# Side-chain replacements in a minibinder against a Planctomycetaceae thioesterase

The target was a thioesterase from Planctomycetaceae, or possibly one domain of it.

Target sequence: MSKLNPAQWTEYLHEHIPVCKAMGIEVLEANWKGSRIRLPLCENMNHRDTAFGGSISTAGILVCWLLINLRMRELQESPKIVVQTSETSFLAPIADAFEAGCQIDDEAQWDRFLNIYQKKGRGRLQLTSTIYSTGNIAAQHAGSFVSIK

Starting minibinder: GRTFRELLADGDTALAVRLRPDALFAAIQEFQERNAGERFDPDAFERFFRENLERIFRRNLAGQIRDGEADDALAFLQRNADSMLRRVRFVFQ

Modelled complex:
Amino acid sequence: MSKLNPAQWTEYLHEHIPVCKAMGIEVLEANWKGSRIRLPLCENMNHRDTAFGGSISTAGILVCWLLINLRMRELQESPKIVVQTSETSFLAPIADAFEAGCQIDDEAQWDRFLNIYQKKGRGRLQLTSTIYSTGNIAAQHAGSFVSIK
Amino acid sequence: GRTFRELLADGDTALAVRLRPDALFAAIQEFQERNAGERFDPDAFERFFRENLERIFRRNLAGQIRDGEADDALAFLQRNADSMLRRVRFVFQ
Repeated sequence: MSKLNPAQWTEYLHEHIPVCKAMGIEVLEANWKGSRIRLPLCENMNHRDTAFGGSISTAGILVCWLLINLRMRELQESPKIVVQTSETSFLAPIADAFEAGCQIDDEAQWDRFLNIYQKKGRGRLQLTSTIYSTGNIAAQHAGSFVSIK
Repeated sequence: GRTFRELLADGDTALAVRLRPDALFAAIQEFQERNAGERFDPDAFERFFRENLERIFRRNLAGQIRDGEADDALAFLQRNADSMLRRVRFVFQ
């Protein structure tokens, strides 16, 4: 399968996860090392003029899911990828557009996950992501994700 | 069975899964509180994290760990500090 650029990933997300379109999600980076997405405030605003916590949590989950998906695509795999556990810790309110980022820099962790997935048809991977706006970290996300052949 | 160190490396235990993100959360929370009103400076955060990791661990995490395993958990965090800090820097590229 060919690699997708960020604009193509944005279209992919909007098509396959329709709420992403309503939330205005835009992929900024999508490569082997990491993923980044942006969300506008206006589509994701609560009644107090800050970002809705559900959108913040969704951003944290989605940016991790995206990174697993893009790595699997590069390996010519097309698993179902589902979140198994998710926890978002909120540090500060967000009053502007916001971004989420996820990185895998421990390739041994990835290789262990991939080996189990290939042998058993199912693998679990723990990832974290960071949500930030205007030069400040506003939330941290940690989750486990299951890839199923 | 596998040792606590092996379980940490493999990530099989609930505690092992949570050590890095919990340590990072506590450090970011304290750093941003100390620097309220300032833009997040990754270089200043790195110095803070390296200088305070043991204190942050003992204050926030060690109570959840068996006495004989706390030094191994701290050593694990110390060995993973570079990876944890790269993750923070990634969002401010």

All structures, and all judgments of how a replacement affected binding, were computed rather than measured.

## 1. F40H

F40H was predicted to be damaging. In a binder loop, Phe40 had rested against target Ile137 and formed a backbone-to-backbone hydrogen bond with target Gly135. The histidine variant could not be placed reliably, so its contacts were unknown. A smaller, more polar ring may have been a poorer partner for the isoleucine.

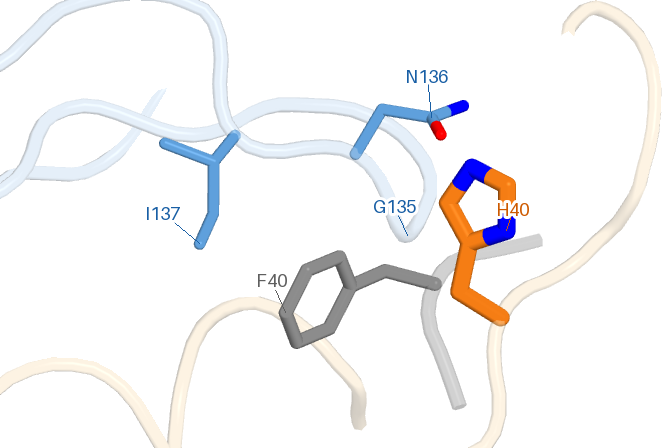
F40H laid onto the earlier design's pose, with the old side chain gray, the new one orange, and target Gly135, Asn136 and Ile137 blue. Each close-up shows one of several predicted models, with close polar atoms joined by dashes; the text follows the consensus of the predictions, so the two can differ.

## 2. F90Q

With F90Q, predicted affinity decreased. Phe90, in binder helix 4, had covered the target strand segments Gly34 to Arg36 and Gly101 to Gln103. No dependable binding mode emerged for glutamine. Glycines leave backbone exposed, which probably suited a flat ring better than a flexible amide.

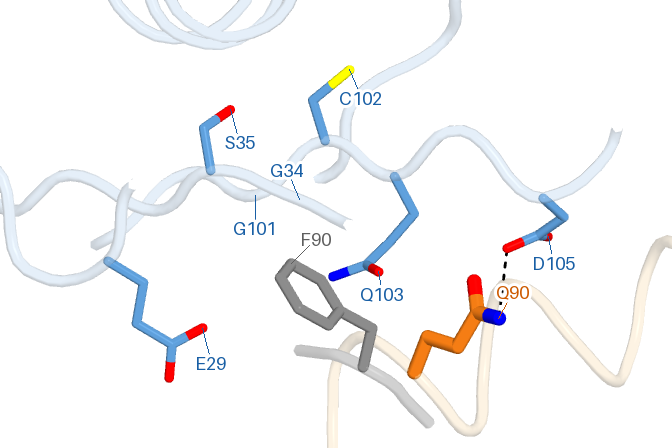
F90Q near target Gly34, Ser35, Gly101, Cys102 and Gln103.

## 3. V91T

V91T underperformed the starting design in silico. Binder Val91, in helix 4, had touched target Gly101, Thr130 and Tyr132, with its backbone hydrogen-bonded to the tyrosine. The variant's placement was uncertain. Threonine has nearly the shape of valine, so the cost may have come from partly burying a hydroxyl.

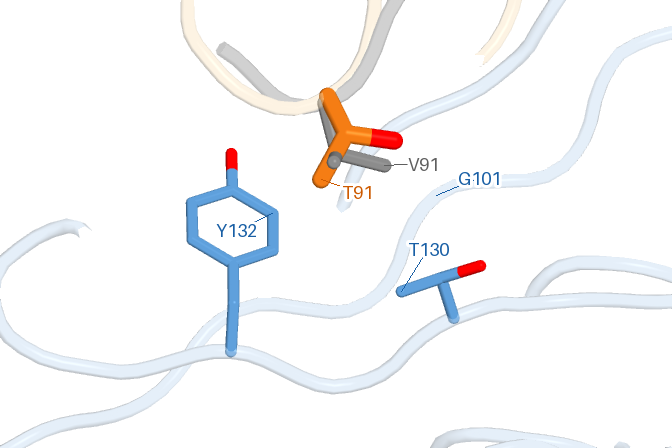
V91T with target Gly101, Thr130 and Tyr132.

## 4. F25T

F25T was computed to be favorable and became the running best. In binder helix 2, Phe25 had leaned on target Ser89 and Leu91, whereas threonine met target Gln140. The smaller side chain may have let the helix settle more comfortably against these strands.

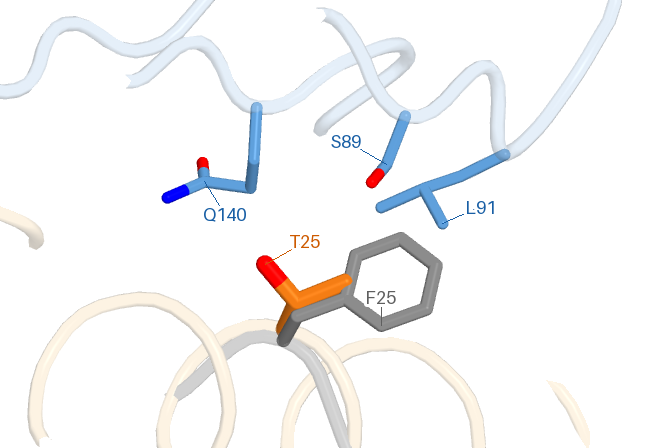
F25T beside target Ser89, Leu91 and Gln140.

## 5. R20S

The modelled interaction got stronger with R20S, which was carried forward alongside F25T. Neither arginine nor serine at this helix 2 position kept a persistent contact with the target, so the contacts did not explain the gain.

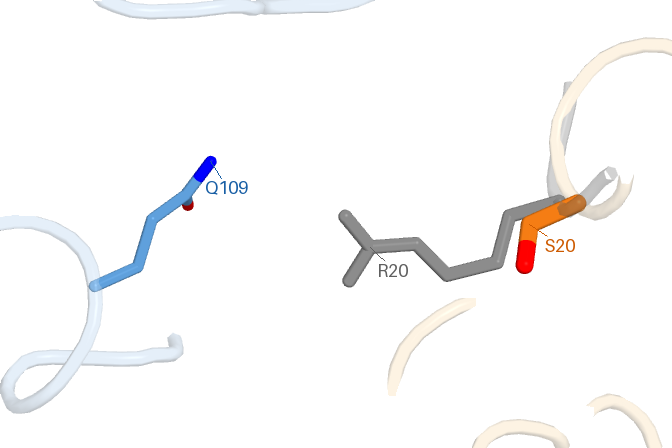
R20S shown with target Gln109.

## 6. V91L

V91L was computed to be unfavorable against the running best. The binder's new leucine still reached target Gly101 and Thr130, but lost the packing and backbone hydrogen bond with target Tyr132. Binder Phe90 also lost contact with Gly101, suggesting that the longer side chain disturbed its neighbor's fit.

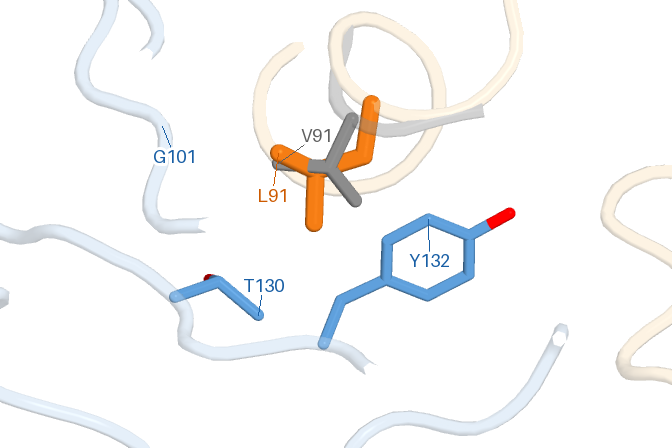
V91L with target Gly101, Thr130 and Tyr132.

## 7. F90N

F90N weakened the modelled interaction. The binder's phenylalanine had spread across target Glu29, Gly34 to Arg36 and Gly101 to Gln103. Asparagine engaged only Gln103, through packing and side-chain and backbone hydrogen bonds. Binder Ser83 also lost its hydrogen bond to target Asp105, and binder Val91 its contact with Gly101. Local polar bonds apparently could not replace the ring's broad coverage.

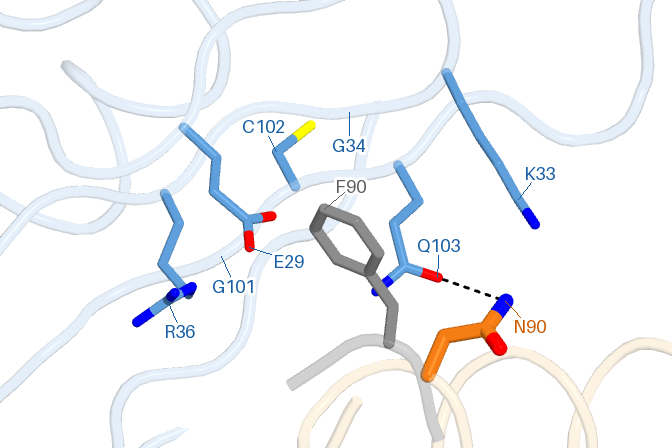
F90N near target Glu29, Gly34, Arg36, Gly101 and Gln103.

## 8. I28L

Predicted affinity decreased with I28L. Both side chains, in binder helix 2, lay against target Leu91, Ile137 and Gln140, and binder Arg18 even gained packing against target Glu87. The contacts did not account for the loss, although isoleucine's branching near the backbone may have fitted more closely.

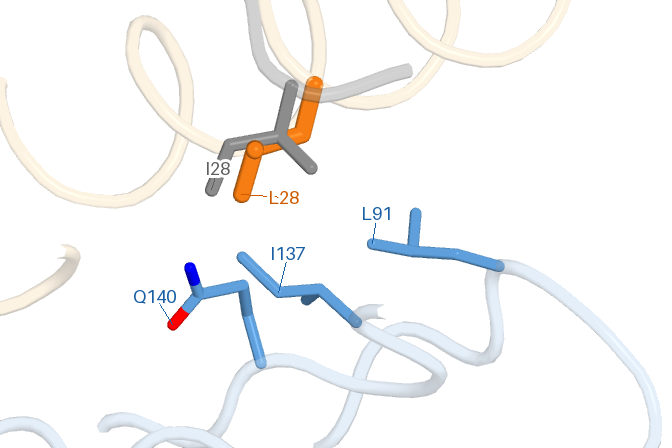
I28L among target Leu91, Ile137 and Gln140.

## 9. L24K

L24K was predicted to be damaging. Leu24, in binder helix 2, had only grazed target Gln140, whereas lysine formed a hydrogen bond with it. That bond perhaps failed to repay the cost of restraining a long, charged side chain and drawing it partly out of water.

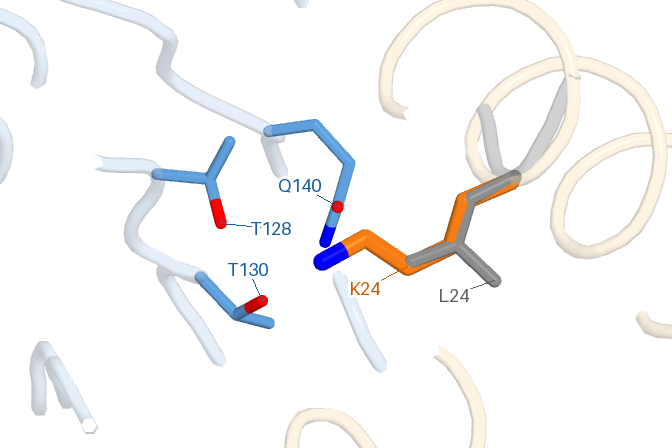
L24K with target Thr128, Thr130 and Gln140.

## 10. F40W

The modelled interaction got much weaker with F40W. Tryptophan lay along target Gly135, Asn136 and Ile137, but the binder loop's backbone hydrogen bond to Gly135 was gone. Taken with the histidine variant, this suggested that phenylalanine had the size and nonpolar character to meet Ile137 while keeping the backbones paired.

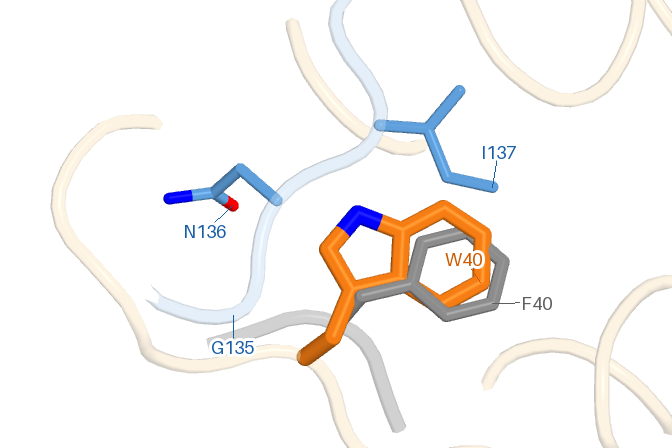
F40W beside target Gly135, Asn136 and Ile137.

## 11. I28M

I28M underperformed the running best by a wide margin in silico. Binder Ile28 had bridged target Leu91, Ile137 and Gln140, while the methionine variant gave no trustworthy arrangement. Since leucine had also fallen short, the site seemed to depend on isoleucine's shape as well as its hydrophobicity.

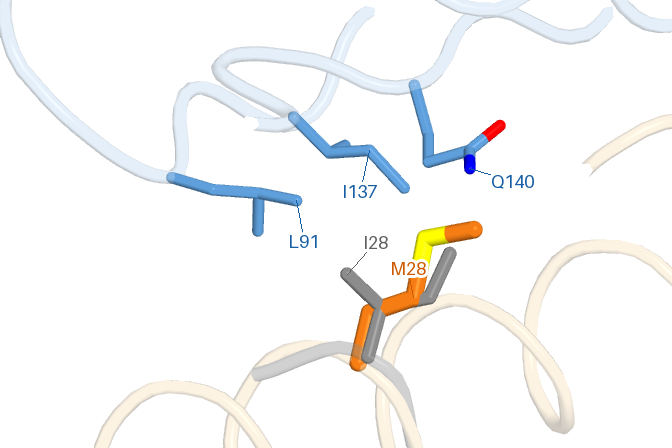
I28M among target Leu91, Ile137 and Gln140.

## 12. T25F

T25F, a return to the starting residue, was computed to be strongly unfavorable. Phenylalanine touched target Ser89 and Leu91 in addition to threonine's partner, Gln140. Wider contact therefore did not mean higher predicted affinity, and the result supported the idea that a bulky ring hindered the seating of helix 2.

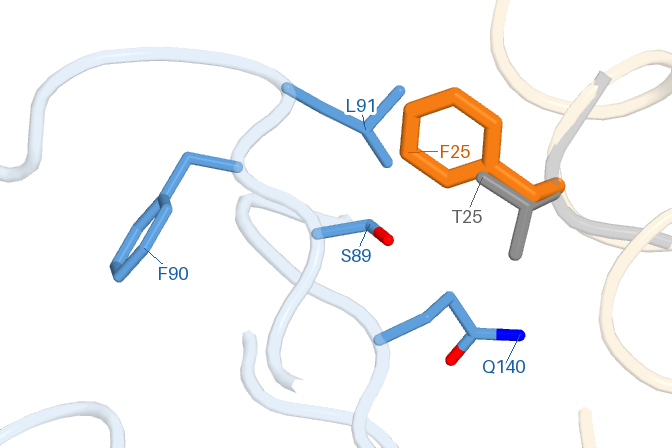
T25F with target Ser89, Phe90, Leu91 and Gln140.

## 13. P21N

P21N was predicted to be advantageous and joined F25T and R20S in the running best. In binder helix 2, asparagine kept proline's packing against target Thr128 and Ala142 and added a hydrogen bond to target Gln140. Binder Thr13 also gained one to target Gln126. The short amide plausibly suited this largely polar surface, though removing proline may also have relaxed the helix.

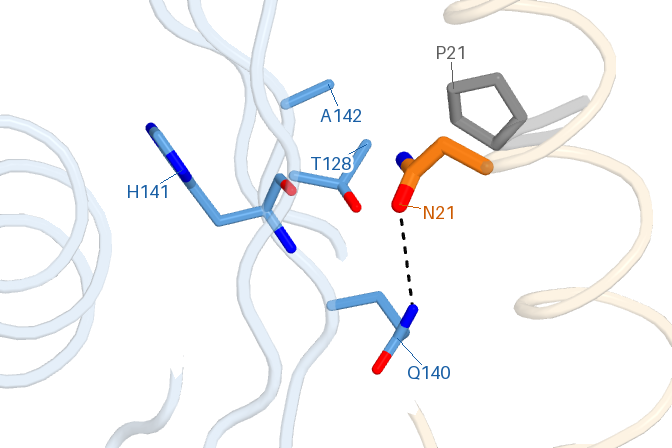
P21N near target Thr128, Gln140, His141 and Ala142.

## 14. R86K

R86K was predicted to be tolerated, with no clear gain, and was not retained. Arg86, in binder helix 4, had formed a salt bridge with target Asp105. Lysine kept the positive charge but simply lay against target Gln103 and Asp105, hinting that the bridge contributed little.

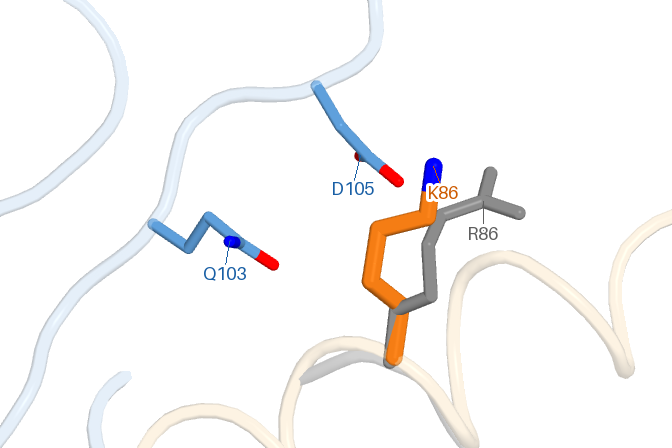
R86K beside target Gln103 and Asp105.

## 15. R86A

Predicted affinity was essentially unchanged by R86A, and the running best kept Arg86. Alanine gave up both the charge and the salt bridge, only brushing target Gln103 and Asp105. Competition from water often makes surface ion pairs worth little, which could explain why both replacements were neutral.

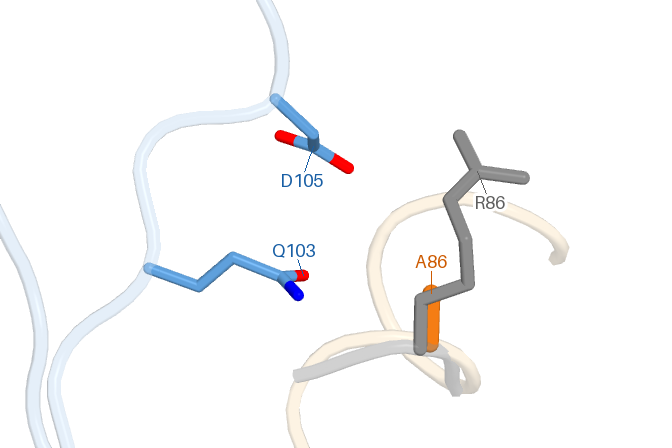
R86A beside target Gln103 and Asp105.

## 16. Q32W

Q32W was predicted to be severely damaging. Gln32, in binder helix 2, had rested on target Ile137 and hydrogen-bonded to its backbone. Tryptophan lost both interactions and touched target Asn136, to which binder Phe40 gained a backbone hydrogen bond. The bulky indole probably could not reproduce the slender amide's approach to Ile137.

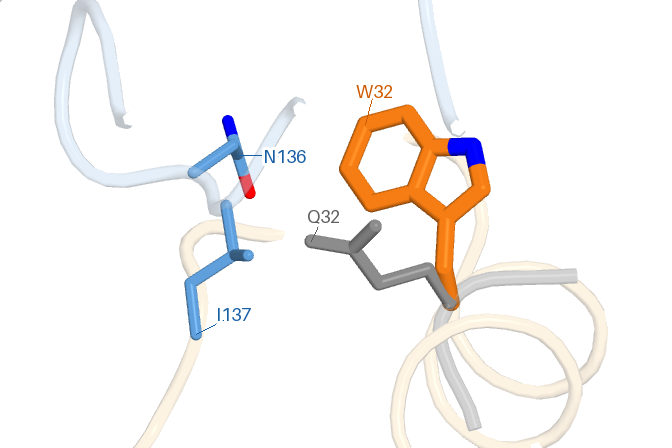
Q32W with target Asn136 and Ile137.

## 17. N21M

N21M underperformed in silico. Methionine lay against target Gln140, His141 and Ala142, without asparagine's hydrogen bond to Gln140 or contact with target Thr128. Binder Thr13 lost its bond to target Gln126 and binder Thr25 its packing against Gln140, while binder Asp12 newly touched target Gln109. These scattered changes suggested that the longer side chain shifted helix 2.

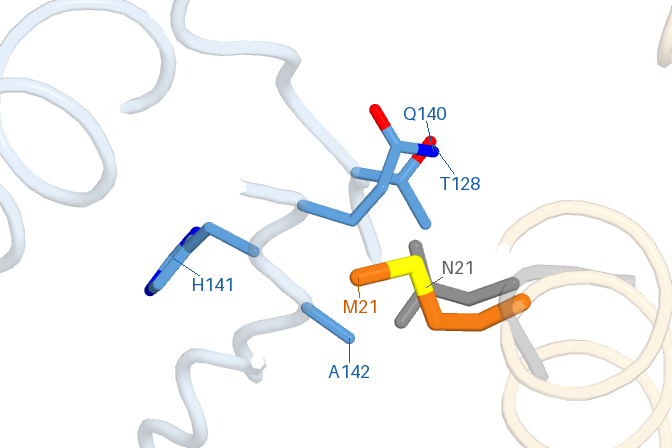
N21M near target Thr128, Gln140, His141 and Ala142.

## 18. V17F

V17F left the modelled interaction about as strong as before and was not carried forward. In binder helix 2, valine had touched target Gln126, and phenylalanine additionally reached target Leu127, Thr128 and Ala142. However, the hydrogen bonds from binder Thr13 to Gln126 and binder Asn21 to target Gln140 disappeared. The added packing and lost bonds may have cancelled out.

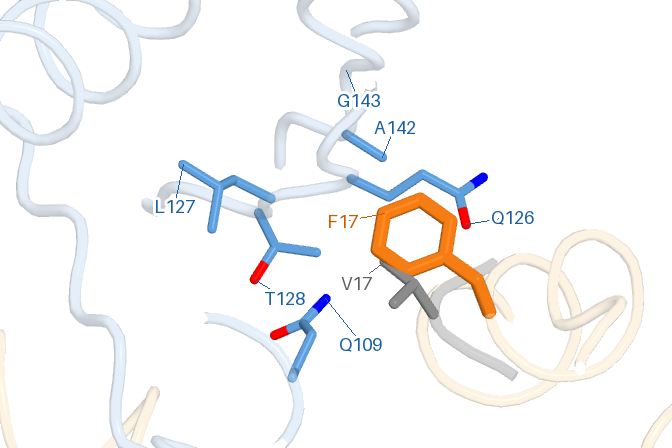
V17F with target Gln126, Leu127, Thr128 and Ala142.

## Final design

The best design overall carried R20S+P21N+F25T. It far outperformed the starting design in silico, and its interface was predicted with confidence.

Final sequence: GRTFRELLADGDTALAVRLSNDALTAAIQEFQERNAGERFDPDAFERFFRENLERIFRRNLAGQIRDGEADDALAFLQRNADSMLRRVRFVFQ

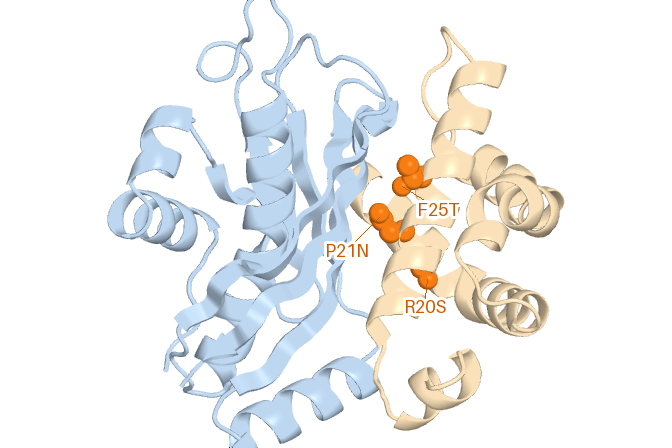
The whole final complex, with the target pale blue, the binder pale orange and the side chains that differ from the start as orange spheres.

## What the predictions favored

The predictions favored specific nonpolar shapes at the binder's main packing sites. These were a flat ring at Phe90 over the strands around target Gly34 and Gly101, compact Val91 against target Thr130 and Tyr132, and Ile28 between target Leu91, Ile137 and Gln140. Binder Phe40 and Gln32 combined packing against Ile137 with hydrogen bonds to the target's backbone. Every replacement tried at these positions lowered predicted affinity, even conservative ones.

Near target Gln140, short polar side chains were preferred: asparagine at binder position 21 and threonine at 25, the latter also touching target Leu91 in the final model. Serine was favored over arginine at 20 for no evident reason. Position 86 did not need its salt bridge, and 17 accepted either valine or phenylalanine.

The predictions argued against tryptophan at 32 or 40, histidine at 40, phenylalanine at 25, amides at 90, and long, flexible side chains at 21, 24 or 28. Extra contacts alone were a poor guide, and the favored design paired small polar residues on helix 2 with intact nonpolar packing and backbone hydrogen bonds.